The surface this binder covers is mostly helical, with a nonpolar patch of alanine, leucine and tyrosine side chains flanked by glutamates. It belongs to a pentatricopeptide repeat-containing protein from Kingdonia uniflora.

The target sequence, possibly one domain of that protein, is: MVRESDVKPDQVTFVALISACSHAGLVEEGLTYFKEMDKEYGITPLDENHGYVVDLLARAGRLDEAKSFIAAMPKKPGPSVWGALRSAFKIYKEISK

The starting design, a two-helix minibinder of 63 residues, is: MKYLKIKKIIRILKIFIKIVEKEMKKYGGNPPSPLSPRLYRNYLNSKRFLKKLEELEELEEEQ

The two are predicted to dock like this:
């Protein structure tokens, strides 16, 4: 109990962890940590975190889930989310042609 | 849910750090990285977080 406040994850910690999941291709883990940061720790996700989630889903080919995720955002998408979408569209465009 | 979750987080952070460090080796290592400032920041924060988690894990084993 006594050390938990010293090691308790904060916004910086979750940004790093979700970024790590994104780069490692760990989709379910990244989604779980994203939900936990808000629901378990009361930490409001940044645009950067939303961007990593969109990137995770898009690279896994789960574009409908990425759309639903964006539609559920409490605030409109920022630069990180739009960048992730742009990358996803680039990949999709190349495949569909 | 503590140490199992911590071990998984440690593994994830180590994978990420290895990926970034491989990329940095292409450019002569540290510190002049062409990595984006955001990626480099996340890398440094990941190393710091990993160190804290490993310390916590070691203390629990000794105690």

All structures and binding effects here are computational estimates, which only experiments could confirm. Each mutant is compared with the parent sequence, meaning the best design so far.

The first mutant, Lys52→Tyr in the binder's second helix, is far inferior by the score. The lysine only grazes target Asp6 and Val7, yet with tyrosine the binder cannot be placed confidently. Such light contacts do not explain so large a loss.

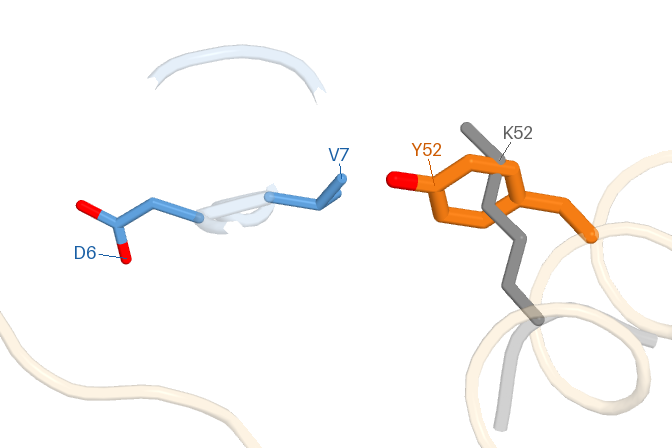
Lys52→Tyr near target Asp6 and Val7, with the old side chain gray, the new one orange and target residues blue. These views use one predicted model apiece and draw its polar contacts as dashes; the text counts only contacts that most of the models share.

Ile12→Val, in the first helix, is predicted to destabilize the complex greatly. Isoleucine nestles among target Ala20, Cys21, Leu26, Glu29 and Tyr33. Valine yields no reliable pose, suggesting that even one carbon fewer leaves this site underfilled.

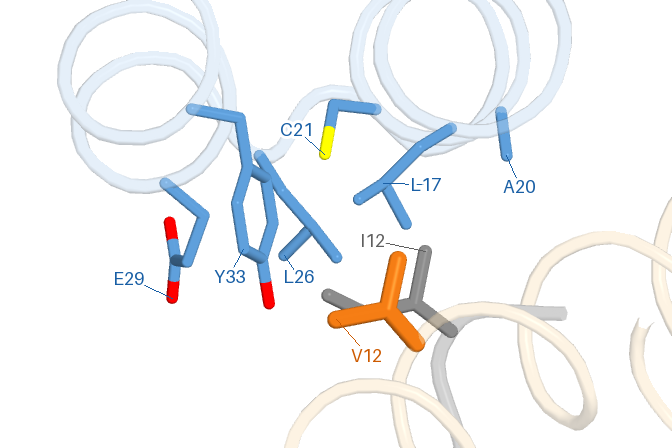
Ile12→Val among target Ala20, Cys21, Leu26 and Tyr33.

Pairing Ile12→Tyr with Ser46→Met gives a far inferior score and an uncertain pose. Tyrosine may be too bulky for the isoleucine's site. However, the second helix's Ser46 lies just within reach of target Ala16, so methionine could cause crowding too.

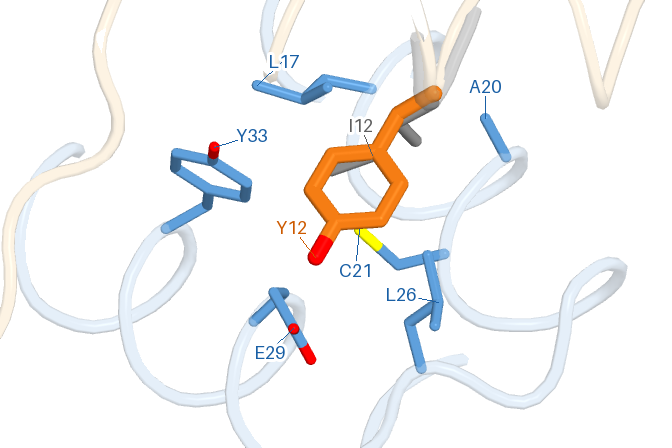
Ile12→Tyr, overlaid on the parent's pose, near target Cys21, Leu26 and Tyr33.

With Ile9→Phe, the complex is predicted to be less stable. This first-helix isoleucine rests against target Leu17 and Tyr33. A rigid ring may fit there poorly despite being nonpolar, though there is no dependable model to check.

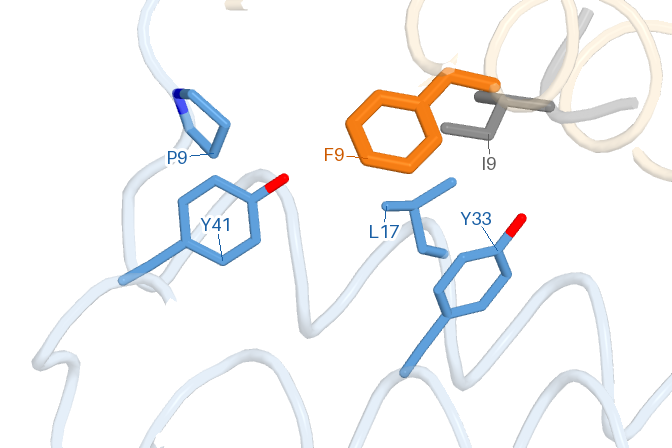
Ile9→Phe beside target Leu17, Tyr33 and Tyr41.

Lys8→Tyr, also in the first helix, scores far below the parent sequence. Lysine lies along target Glu29 and forms a salt bridge with it. Neutral tyrosine cannot supply that charge pairing, which may be why the binder's placement becomes uncertain.

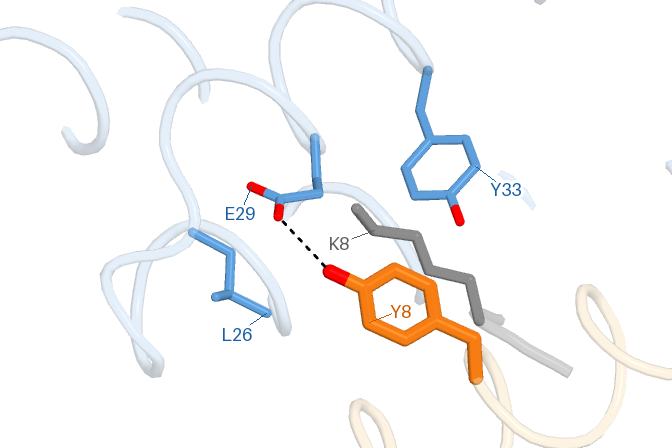
Lys8→Tyr near target Leu26, Glu29 and Tyr33.

Lys2→Thr, in the binder's N-terminal loop, is predicted to stabilize the complex. Lysine has no steady partner, and threonine only brushes target Glu4, so the benefit may be indirect. Elsewhere, binder Met1 now meets target Pro9, binder Lys5 gains a salt bridge to target Glu40, and binder Asn42 settles against target Ala16. This mutant becomes the parent sequence.

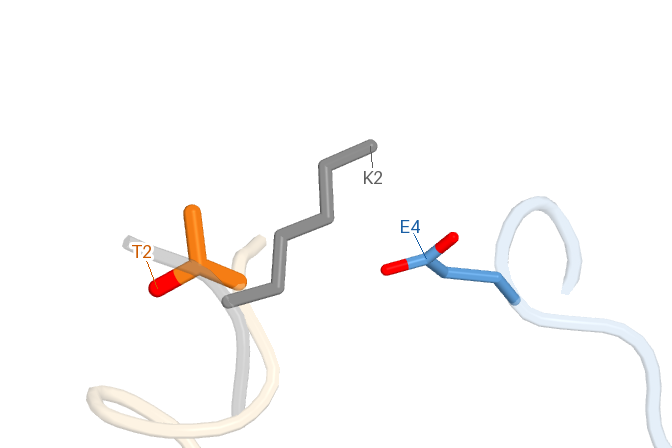
Lys2→Thr beside target Glu4.

Arg38→Leu with Phe49→Leu, both in the second helix, is inferior by the score. Arginine forms a salt bridge with target Glu48 and a hydrogen bond to target Ser80, whereas Leu38 hardly reaches the glutamate. Leu49 keeps phenylalanine's contact with target Thr13, while packing elsewhere on target Ala16 and Val2 is lost. The missing polar bonds are a plausible cause, but neither change is tested alone.

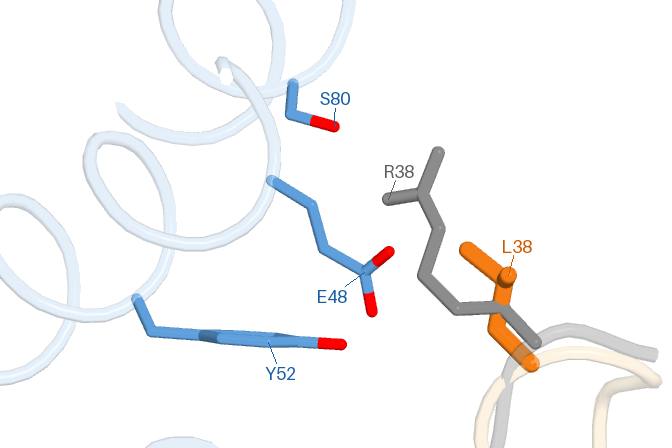
Arg38→Leu near target Glu48, Tyr52 and Ser80.

Lys52→Tyr, now made alongside the inherited Thr2, is predicted to destabilize the complex. The ring packs against target Val7, which lysine only skims, but binder Leu59 loses its contact with target Val2. A local gain can apparently cost more farther along the helix.

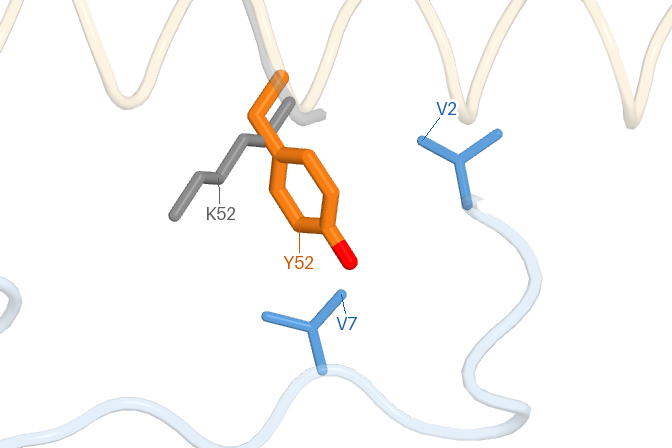
Lys52→Tyr with target Val2 and Val7.

The mutant combining Lys8→Phe and Phe49→Tyr is far inferior by the score. In the parent, these positions lie against target Glu29 and Thr13 respectively; the mutant has no trustworthy pose. Either removing a positive charge near glutamate or adding a hydroxyl to a packed ring could be responsible.

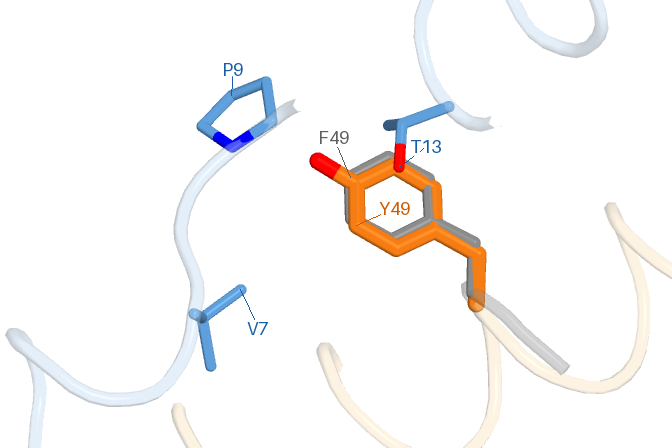
Phe49→Tyr, overlaid on the parent's pose, near target Val7, Pro9 and Thr13.

Leu59→Glu, near the end of the second helix, leaves the score about level. Packing against target Val2 disappears, but so does the close approach of binder Glu60 to the like-charged target Glu4. The two effects may cancel, and the change is not kept.

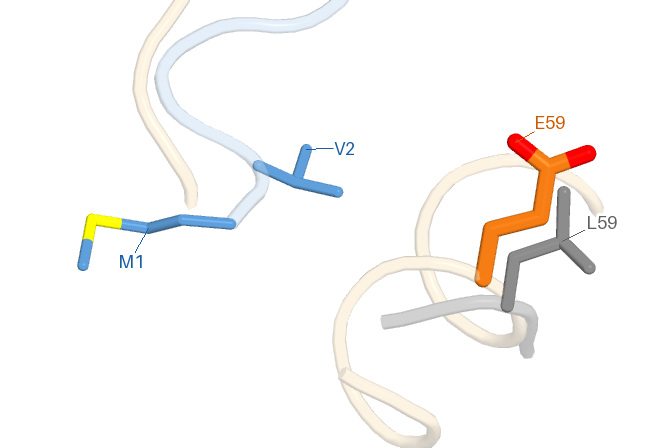
Leu59→Glu near target Met1 and Val2.

A large predicted destabilization follows Lys5→Phe. From the first helix, lysine forms salt bridges with target Glu36 and Glu40. Phenylalanine can form neither and gives no reliable pose, which suggests that this acidic edge needs a positive partner.

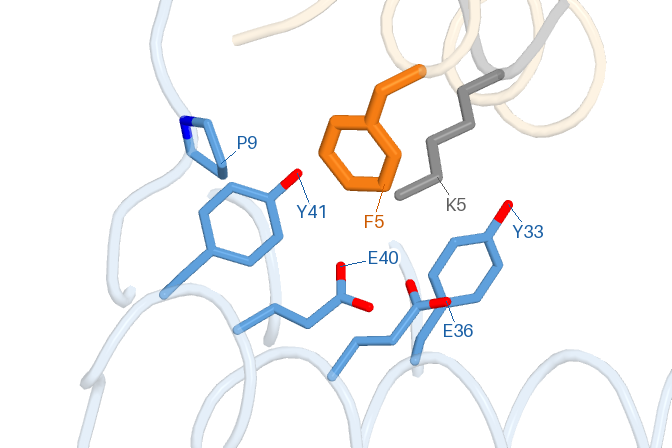
Lys5→Phe beside target Tyr33, Glu36 and Glu40.

Asn45→Met, midway along the second helix, is far inferior by the score. Asparagine sits against target Val12. Methionine might seem a natural partner for valine, but the pose becomes uncertain, perhaps because the longer side chain lacks room.

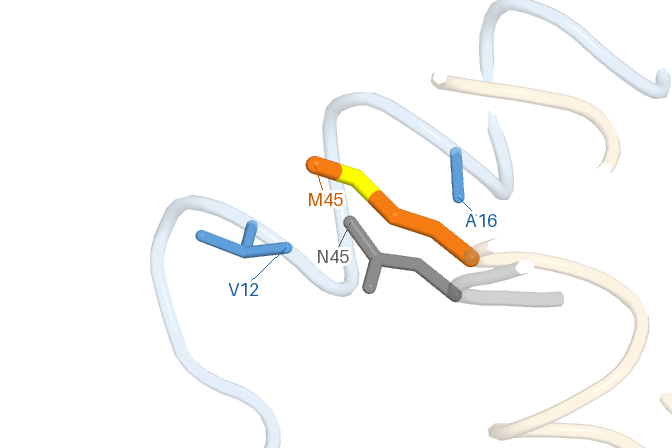
Asn45→Met near target Val12 and Ala16.

Together, Arg38→Lys and Phe49→Ala are predicted to destabilize the complex severely. Lysine keeps the charge but lacks the branched, hydrogen-bonding tip of the arginine that engages target Glu48 and Ser80. Alanine removes the ring that covers target Thr13. No dependable structure emerges, and either loss could matter.

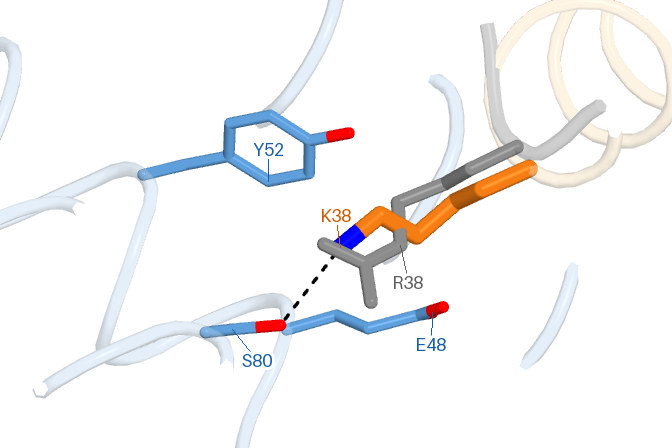
Arg38→Lys with target Glu48, Tyr52 and Ser80.

For Arg41→Glu with Phe49→Leu, the score is far inferior and the binder's placement unresolved. Arg41, in the second helix, normally forms a salt bridge with target Glu48, so reversing its charge probably brings repulsion. The smaller side chain facing target Thr13 may also contribute.

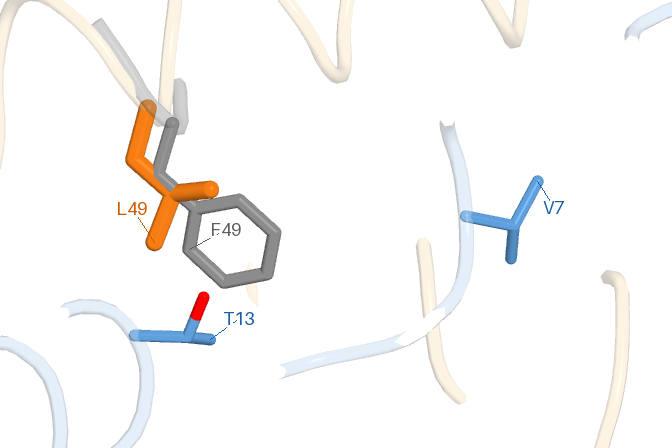
Phe49→Leu near target Val7 and Thr13.

Lys8→Arg is inferior by the score. Lysine's packing against target Glu29 gives way to a glancing contact with target Tyr33, and the mutant falls behind even though binder Glu60 no longer sits close to target Glu4. Shape seems to matter here as well as charge.

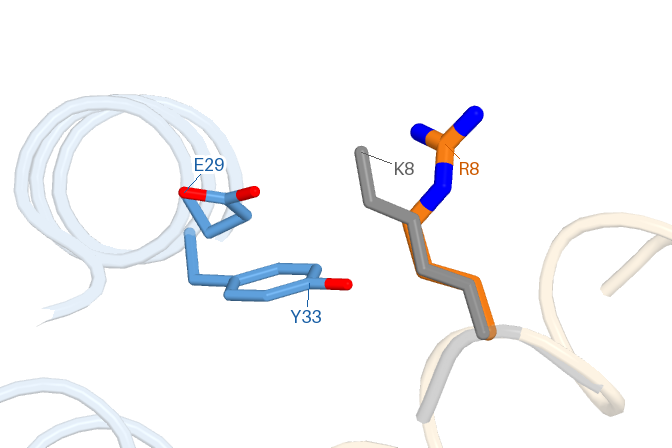
Lys8→Arg beside target Glu29 and Tyr33.

Glu60→Ile, late in the second helix, is predicted to stabilize the complex. Glutamate sits close to the negatively charged target Glu4, while isoleucine makes no steady target contact in this model. Relief of repulsion is therefore the likely benefit. Ile60 joins Thr2 in the parent sequence.

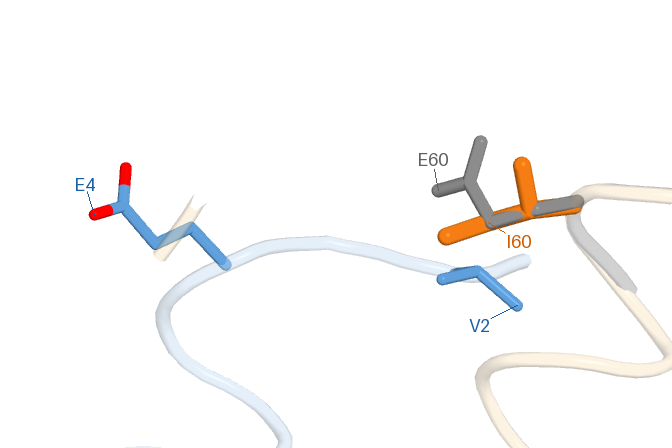
Glu60→Ile near target Val2 and Glu4.

Ile9→Ala with Phe49→Leu is superior by the score, and both changes are kept. Alanine only grazes target Leu17 and Tyr33, where isoleucine packs, but Leu49 holds target Thr13 and also reaches Leu17, as does binder Leu13. Binder Met1 gains packing and a backbone-to-backbone hydrogen bond with target Val7, while binder Leu53 loses its contact with that valine. The smaller side chains may let the helices settle differently, though neither change can be credited alone.

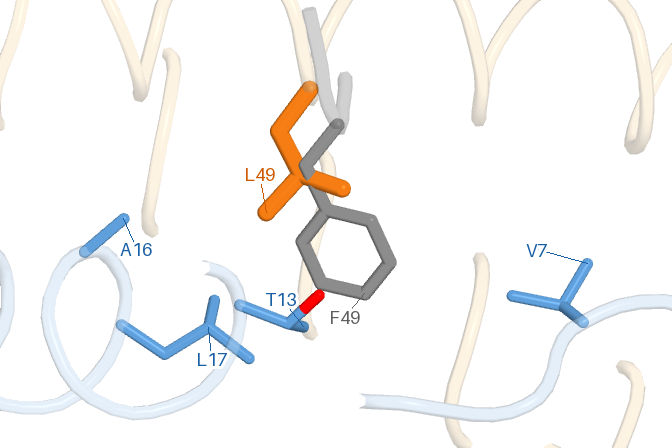
Phe49→Leu among target Thr13, Ala16 and Leu17.

The best design carries Lys2→Thr, Ile9→Ala, Phe49→Leu and Glu60→Ile. It is far superior to the starting design by the score, and its interface is modelled with confidence.

Its sequence is: MTYLKIKKAIRILKIFIKIVEKEMKKYGGNPPSPLSPRLYRNYLNSKRLLKKLEELEELIEEQ

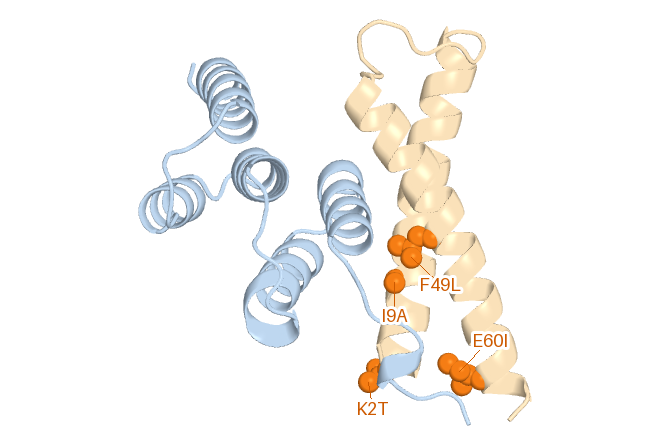
The final complex, with the target pale blue, the binder pale orange and side chains that differ from the start as orange spheres.

For this target, the predictions favor closely fitted nonpolar side chains at the center. Binder Ile12 sits among target Cys21, Leu26, Glu29 and Tyr33. Around it, binder Leu13 and Leu49 cover target Leu17, with Leu49 favored in combination with a small Ala9, while binder Phe16, Ile19 and Leu39 cover the patch formed by target Ala20, His23 and Ala24. The binder's two ends lie against target Val2, Val7 and Pro9.

At the edges, the predictions favor positive charges and hydrogen bonds: binder Lys5 toward target Glu40, Arg38 and Arg41 toward target Glu48, and Asn42 toward target Ser19, Glu48 and Tyr52. They also favor threonine at binder position 2, lysine at 8 and 52, and the compact asparagine at 45. They argue against acidic side chains facing target Glu4 or Glu48, against resizing binder Ile12, and against aromatic replacements at binder positions 5, 8, 9 and 52.